Binder mutations at the surface of a bacterial RES family NAD+ phosphorylase

The target was a bacterial RES family NAD+ phosphorylase: MGASDRTLVHRAGRYYRVADPWWDDPLNPSFASRNGGRWNPPGISVLYLSGSVEVARANVDRLFVGLPYGPEDLDSAACPILVEVVIPPDEYVDAVTGEGLNRLGLPKSYPLDAGGRIVPHSACRPIGLAAYEDGEPGIACRSAAPGANGEELVWFALPERAIPPRGQARSFDEWFWGS

The starting design was a minibinder of 73 residues: MIFEINEEAKKKIDYNLKAFKEEPELEHMLSPEHKLSVLLRLVKTLAKEQGPEVDEEKVKKYLRKKMWEKLGE

Here is the predicted structure of the unmutated complex.
């Protein structure tokens, strides 16, 4: 997949980073570098940002699928904070529209394949790596969280690219429960 | 009548103890006291279905012992 095969979409503005409350820097992209993520293999630095508080909440909710306890049982002081981040205008790889997904070789039903199963990380990671190596600023994609209607921004920490300015942090009680 | 921790309760307690370790991202979000609270709620739910009252302090002693044995907490 080369650069000429991609559609781009314009994205800017307010995004959200879910971070542990003891992190020195919630916008440090190194966490995804260590373990990889949906769109990156280990070894490249990426920030995964939610396009809305609802998407961020859905990503937390999915952690409890199949567990005999829920978010109401957690120690709120140890739960993630939500950090606003302002993303300057840029053109991102389009993993949102049917045309963009098709150009990437992904199903138009993304995050689901034709059989209704979650598209695996193994289908996404090569696309992300190629985009990173080609110098793209990141990927705008549909949220993969069950029941979420919204987007994520996969922000590539390209060499010498400034980390976006961080905004206010909200405690778990404030952002997740609305208190 | 006081609820006795029977084999059904023991199995459910053991399942929950294992479940606290299944999602690494959640592990640090549950203090030992929050884990105890989850397990106590489980026992109270079982007792409610079966009718007996729960001696919370007796049950907490059992649960703290199991948490130490299984989680080191």
């Amino acid at each position: 997949m080369g650069a000429s095969d991609r559609t781009l979409v314009h994205r800017a503005g307010r995004y959200y980073r879910v971070a542990d409350p003891w992190w020195d820097d919630p916008l440090n992209p190194s966490f995804a570098s260590r373990n990889g993520g949906r769109w990156n293999p280990p070894g490249i630095s990426v920030l995964y940002l939610s396009g809305s508080v609802e998407v961020a909440r859905a990503n937390v909710d999915r952690l409890f699928v199949g567990l005999p306890y829920g978010p109401e049982d957690l120690d709120s002081a140890a739960c993630p904070i939500l950090v606003e981040v302002v993303i300057p205008p840029d053109e991102y790889v389009d993993a949102v529209t049917g045309e963009g997904l098709n150009r990437l070789g992904l199903p138009k039903s993304y995050p689901l394949d034709a059989g209704g199963r979650i598209v695996p990380h193994s289908a996404c990671r090569p696309i992300g790596l190629a985009a990173y190596e080609d110098g793209e600023p990141g990927i705008a994609c549909r949220s993969a969280a069950p029941g979420a209607n919204g987007e994520e921004l996969v922000w590539f920490a390209l060499p010498e690219r400034a980390i976006p300015p961080r905004g206010q942090a909200r405690s778990f009680d404030e952002w997740f429960w609305g208190s | 009548m006081i609820f006795e921790i029977n084999e059904e309760a023991k199995k459910k307690i053991d399942y929950n103890l294992k479940a606290f370790k299944e999602e690494p991202e959640l592990e640090h979000m549950l203090s030992p006291e929050h884990k105890l609270s989850v397990l106590l709620r489980l026992v109270k739910t079982l007792a409610k279905e079966q009718g007996p009252e729960v001696d919370e302090e007796k049950v907490k002693k059992y649960l703290r012992k199991k948490m130490w044995e299984k989680l080191g907490e």

Nothing was measured in a laboratory; all structures and effects were computed predictions.

1. The mutation M29→I altered the binder's second helix. The methionine had rested against target L74, C79 and P80, with a backbone-to-backbone hydrogen bond to target D75. The modelled interaction became far weaker than that of the starting design, and the binder could not be placed reliably. Isoleucine branches close to the backbone and may have lacked the reach this site required.

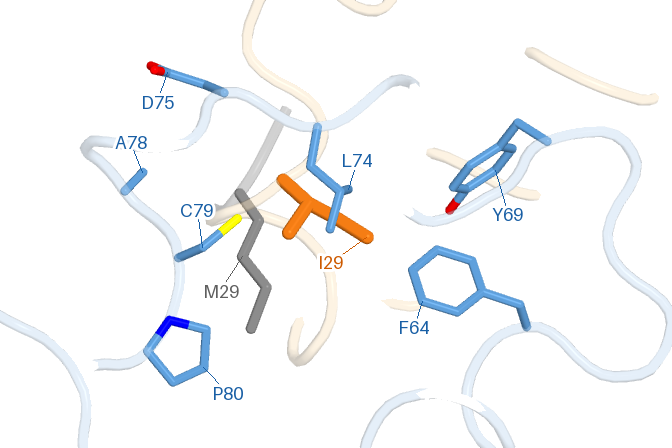
M29→I overlaid on the earlier pose, with the old side chain gray, the new one orange, and target residues including L74, C79 and P80 blue. Only one of the repeated predictions is pictured each time, with dashes for its possible hydrogen bonds; the text goes by what most predictions agree on, which may be fewer bonds.

2. M29→F put an aromatic ring in place of the same methionine, beside target L74, C79 and P80. This design was expected to reduce affinity greatly. No dependable binding arrangement emerged, so contacts could not explain why the ring fared poorly in the starting sequence.

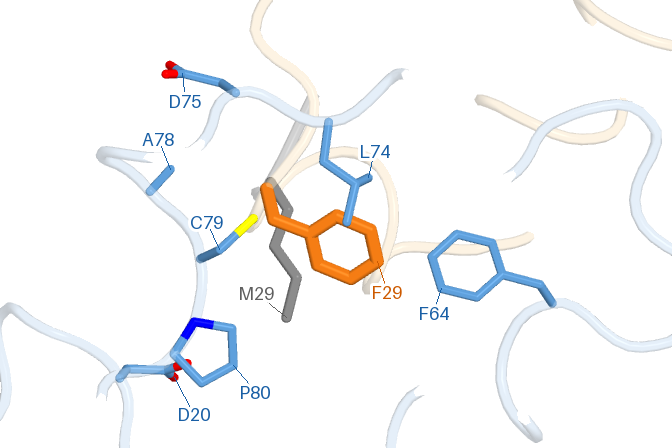
M29→F overlaid on the earlier pose, near target D20, L74, C79 and P80.

3. H28→V and S31→Y were made together. Binder H28 had touched target W22, while S31, in the following loop, had no lasting target contact. The modelled interaction weakened sharply, leaving the binder's placement uncertain. Either removing the histidine or adding a bulky loop residue could have been responsible.

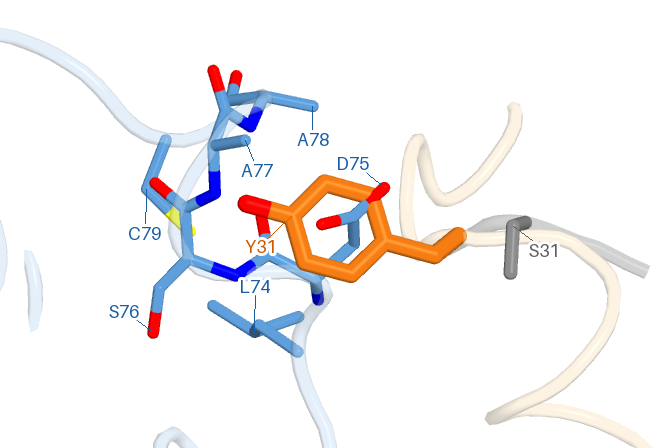
S31→Y overlaid on the earlier pose, beside target residues L74 through C79.

4. L26→F enlarged a leucine in the binder's second helix that had nestled among target L63, F64 and Y69. A large reduction in affinity was predicted, and the starting design remained the running best. No reliable complex was obtained; the rigid ring may have been too bulky for this hydrophobic patch.

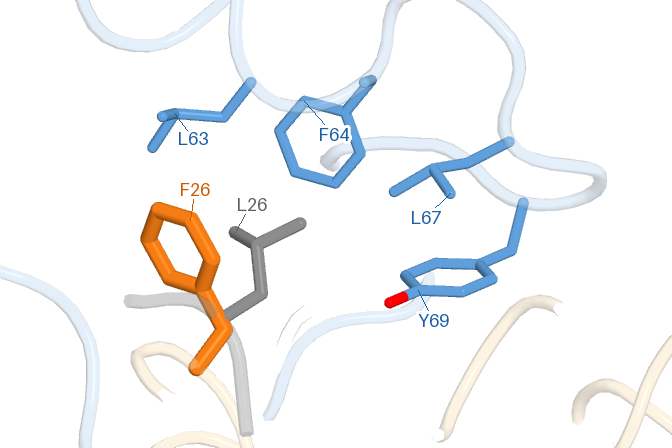
L26→F overlaid on the earlier pose, among target L63, F64, L67 and Y69.

5. This design combined E23→H, H28→K and M29→F. Binder E23, in a loop, had touched target L63, H28 had met target W22, and M29 had lain against target L74, C79 and P80. The modelled interaction got stronger, and all three mutations entered the running best. H23 now touched target L67, and binder E25 lost contact with target L63. K28 lay against target W22 and formed a salt bridge with target D20. F29 kept the methionine's contacts, including the backbone hydrogen bond, and also reached D20 and W22. Since M29→F alone had fared badly, the ring apparently depended on one or both accompanying mutations, perhaps on the neighbouring lysine's charge pair.

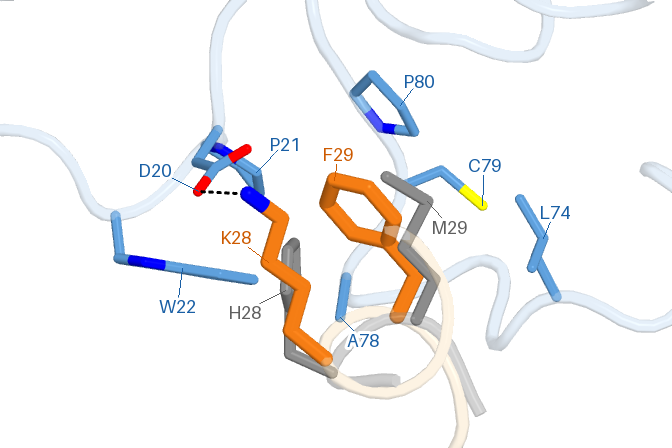
M29→F and H28→K, with target residues including D20, W22, L74 and P80.

6. H23→N, E25→D and F29→I came next. Binder H23 had touched target L67, E25 had no persistent partner, and F29 had spanned target D20, W22, L74, C79 and P80. Together the mutations were expected to reduce affinity severely, and they yielded no trustworthy placement. The result agreed with the poor showing of isoleucine in design 1, although the other two mutations may have contributed.

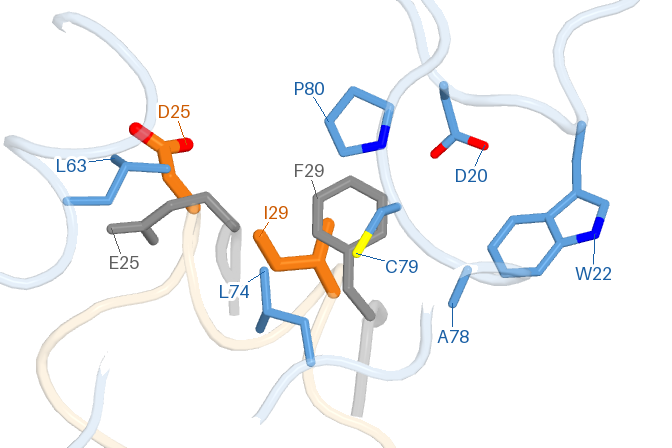
F29→I and E25→D, with target residues including D20, W22, L63 and L74.

7. In the binder's first helix, N16→V replaced an asparagine that had rested on target P68. The mutation was expected to enhance affinity and was carried forward. Valine touched the same proline, so the gain probably came from a better chemical match, with a nonpolar side chain rather than a polar amide covering the proline's hydrocarbon ring.

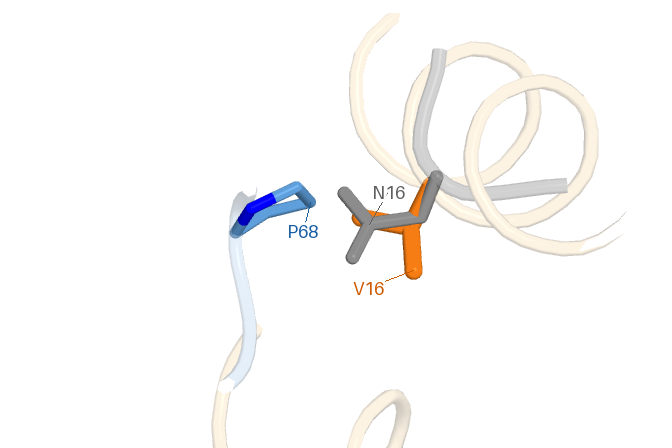
N16→V beside target P68.

8. L26→M exchanged the binder leucine adjoining target L63, F64 and Y69 for a longer, unbranched side chain. The modelled interaction got weaker, even though methionine kept those partners and added target L67. Considered alongside L26→F, this suggested that leucine's shape mattered more than extra reach. A flexible methionine also generally costs more entropy to hold still.

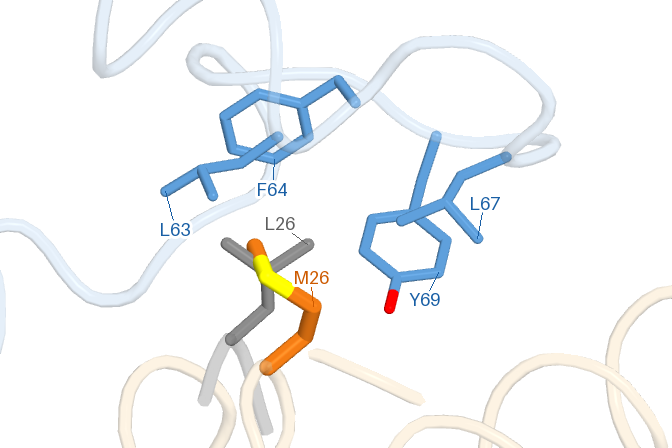
L26→M among target L63, F64, L67 and Y69.

9. K28→G was paired with H34→N. Binder K28 had formed the salt bridge with target D20 and touched target W22, while H34, in the third helix, had contacted target L74 and D75. Predicted affinity fell steeply, and the binder had no well-defined position. Glycine removed the charged side chain and may have loosened the second helix, but this design alone could not separate the two mutations.

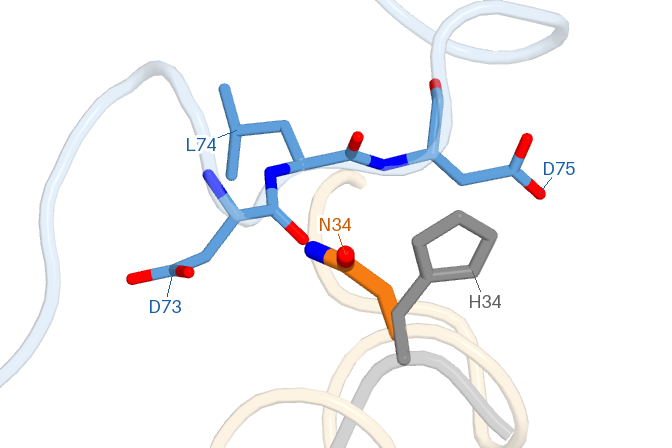
H34→N overlaid on the earlier pose, beside target D73, L74 and D75.

10. R41→V replaced the arginine in the binder's third helix that had formed a salt bridge with target D73. The modelled interaction became much weaker, with no reliable arrangement of the two proteins. A short, uncharged valine could not pair with the aspartate, which was the likely cause.

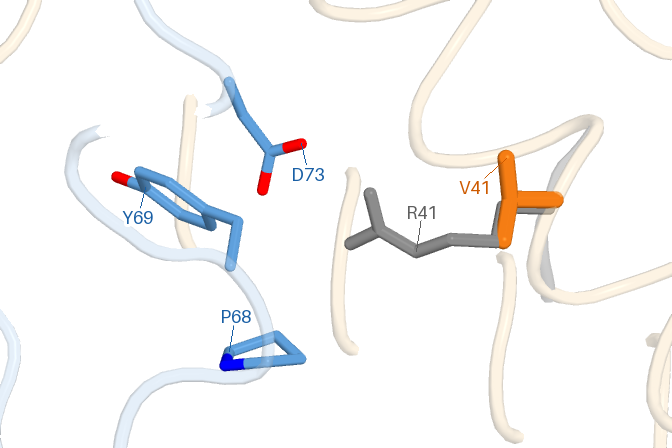
R41→V overlaid on the earlier pose, near target P68, Y69 and D73.

11. F20→M and R41→N changed the binder's first-helix phenylalanine, which had leaned on target Y69, and the arginine paired with target D73. This design was expected to reduce affinity. M20 still touched Y69, but N41 had no steady partner, and binder L26 lost its own contact with Y69. Both the missing salt bridge and looser packing around the tyrosine were plausible causes.

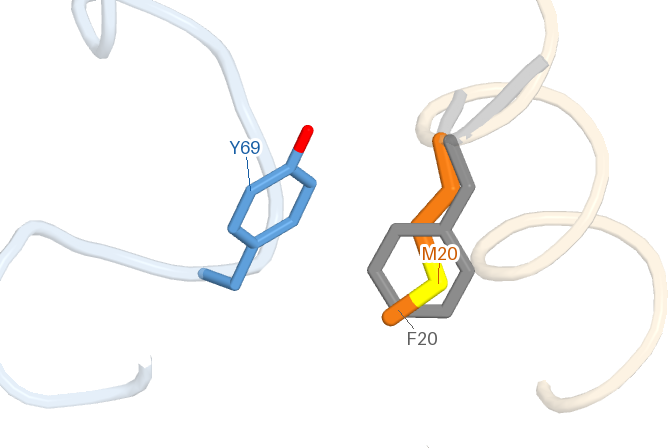
F20→M beside target Y69.

12. H34→N returned, this time with P52→K. Binder H34 had lain against target L74 and D75, whereas P52, in a loop, had no regular target contact. The modelled interaction strengthened, and the design became the running best with both mutations. N34 gave up L74 but touched D75 and hydrogen-bonded to its backbone; K52 found no lasting partner. The new hydrogen bond offered a reasonable explanation, although an indirect effect of the loop mutation could not be excluded. The result also pointed toward glycine as the trouble in design 9.

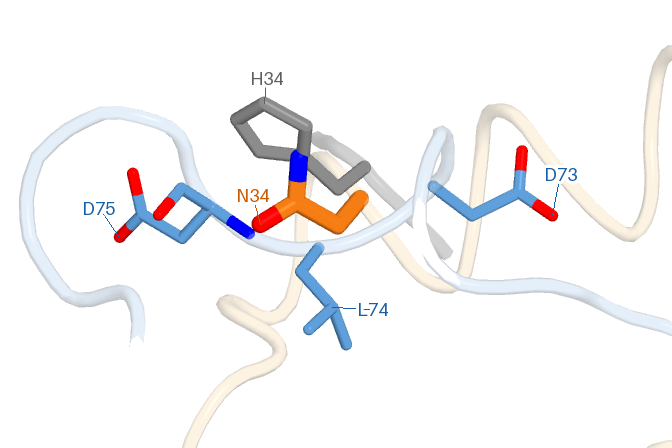
H34→N beside target D73, L74 and D75.

13. K28→S shortened the binder lysine that had paired with target D20 and lain along target W22. It was expected to reduce affinity by a wide margin. Serine only grazed target D20, A78 and P80, and the binder shifted. Binder F29 left target D20 and W22 for target V60 and F64, binder V16 gained target Y69, and binder Y15 lost a hydrogen bond that it had made to the backbone of target G66 in the running best. The lysine's length and charge thus seemed to help position the whole interface.

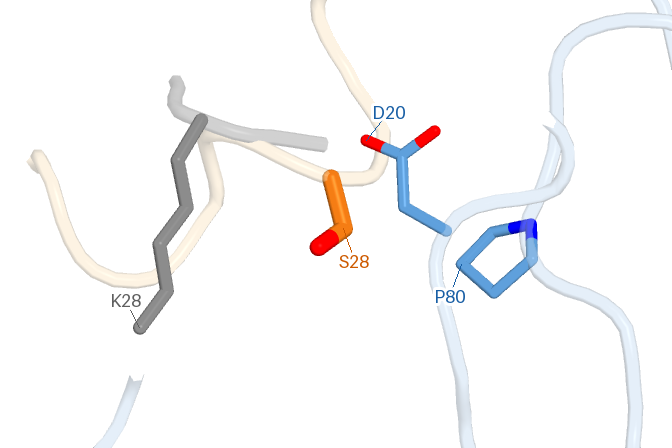
K28→S near target D20 and P80, with the earlier binder overlaid on the new pose.

14. F29→M and R41→M placed methionine at two binder sites. The phenylalanine had linked target D20 and W22 with target L74, C79 and P80, and the arginine had paired with target D73. The result was a weaker modelled interaction. M29 retained L74, C79, P80 and the backbone bond to target D75 but did not reach D20 or W22. M41 made no sustained contact, and binder K28 fitted less closely against D20. Losses at either mutated site could have accounted for the decline.

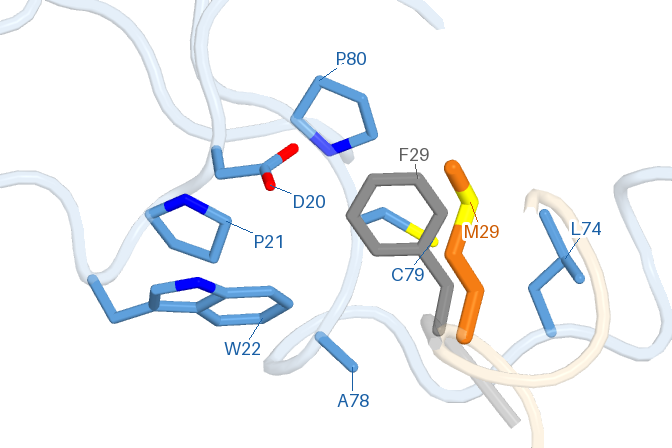
F29→M with target residues including D20, W22, L74, C79 and P80.

15. Y15→K replaced a tyrosine in the binder's first helix that had touched target P68 and hydrogen-bonded to the backbone of target G66. The modelled interaction was essentially unchanged, and the running best kept its tyrosine. Lysine made no steady contact with the target, which suggested that the tyrosine's interactions, hydrogen bond included, added little overall.

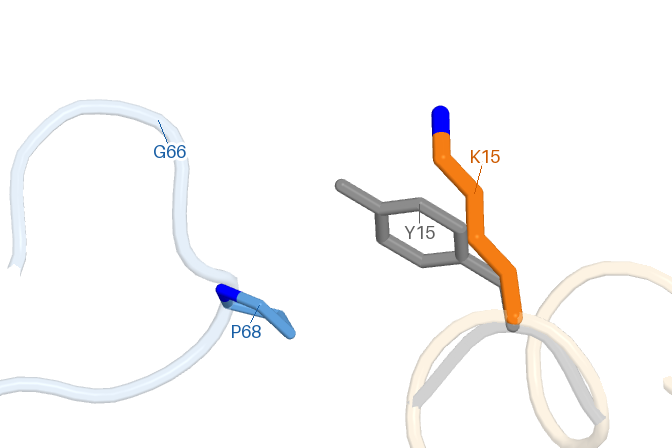
Y15→K near target G66 and P68.

16. A19→H enlarged a first-helix binder residue next to target P68, while L26→V shortened the one set among target L63, F64 and Y69. The pair was expected to reduce affinity greatly. H19 touched target L67 as well as P68, V26 kept the leucine's partners, binder L30 gained target D73, and binder Y15 lost its bond to target G66. These contacts did not readily explain so large a loss. Crowding by histidine or a looser fit of valine remained possible.

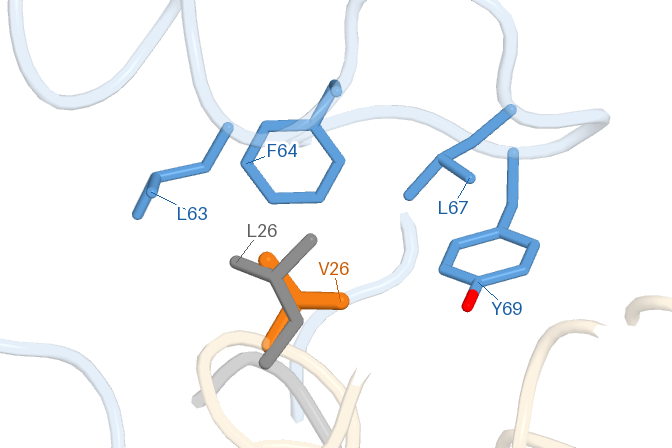
L26→V among target L63, F64, L67 and Y69.

17. Y15→F, K28→P and R41→K were introduced together. Binder Y15 had engaged target G66 and P68, K28 had engaged target D20 and W22, and R41 had paired with target D73. The modelled interaction got far weaker. F15 still touched P68 and K41 preserved the salt bridge to D73, but P28 retained only W22. Binder F29 lost D20 and W22, and binder N34 moved its hydrogen bond from the backbone of target D75 to that of D73. Proline, which removed a charge pair and tends to distort helices, was a likely contributor, though it was not tested alone.

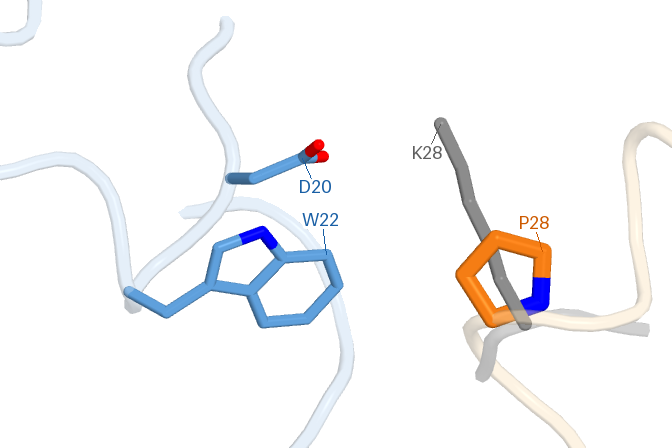
K28→P beside target D20 and W22.

18. Y15→S and L30→S put serines in place of the binder tyrosine at target G66 and P68 and the loop leucine that had covered target Y69 and L74. A reduction in affinity was predicted. S15 merely brushed P68, S30 had no stable contact, and the binder moved. Binder V16 gained target Y69, binder E25 gained target L63, binder L26 traded Y69 for target L67, and binder K28 lost its salt bridge to target D20. Because position 15 had tolerated lysine, loss of the hydrophobic leucine seemed the likelier cause, but the two effects were not separated.

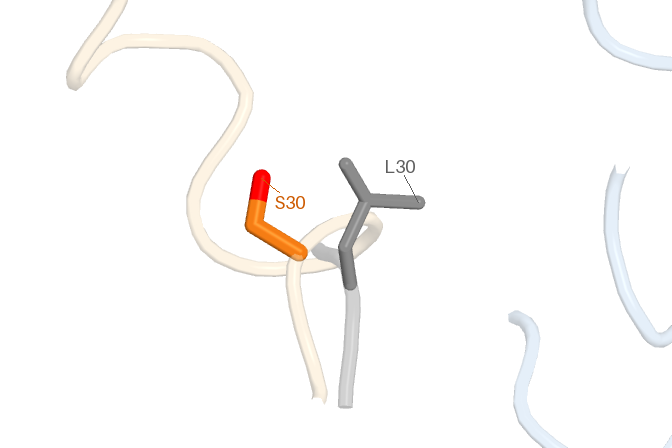
L30→S, with the earlier binder overlaid on the new pose and no target residue near enough to be drawn.

Design 12 was the best overall, with a modelled interaction far stronger than that of the starting design. It carried N16→V, E23→H, H28→K, M29→F, H34→N and P52→K.

Its sequence was: MIFEINEEAKKKIDYVLKAFKEHPELEKFLSPENKLSVLLRLVKTLAKEQGKEVDEEKVKKYLRKKMWEKLGE

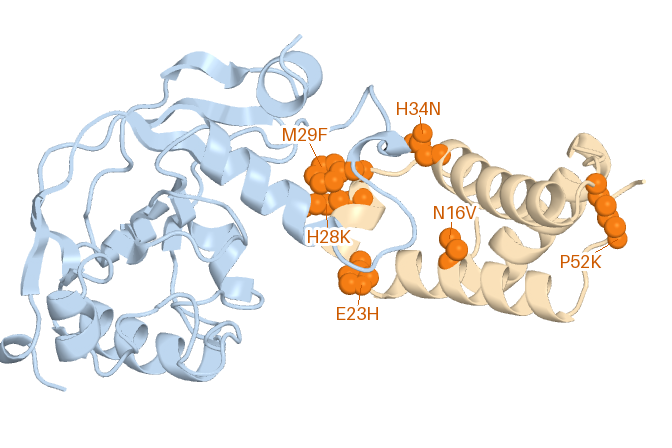
The whole final complex, with the target pale blue, the binder pale orange, and side chains that differ from the start shown as orange spheres.

Against this target, the predictions favored a closely fitted hydrophobic surface supported by two salt bridges, from binder K28 to target D20 and from binder R41 to target D73. Both positions called for a long, positively charged side chain, and replacing either alone with a short neutral one was very costly. Leucine was the best residue tried at binder position 26, against target L63, F64 and Y69. Phenylalanine at binder position 29 reached from target W22 to P80, but was favored only in a sequence that also carried H23 and K28.

Around these positions, the predictions preferred nonpolar valine at binder position 16, against target P68. The best design also had hydrophobic F20, L30 and V38 around target Y69, a small A19 beside target P68, H23 against target L67, and N34 hydrogen-bonded to the backbone of target D75, although none of these was tested alone. Binder position 15 appeared more forgiving. The changes to avoid, as far as the predictions went, were removing either positive charge, reshaping L26, placing isoleucine at position 29, and probably putting a small polar residue at position 30.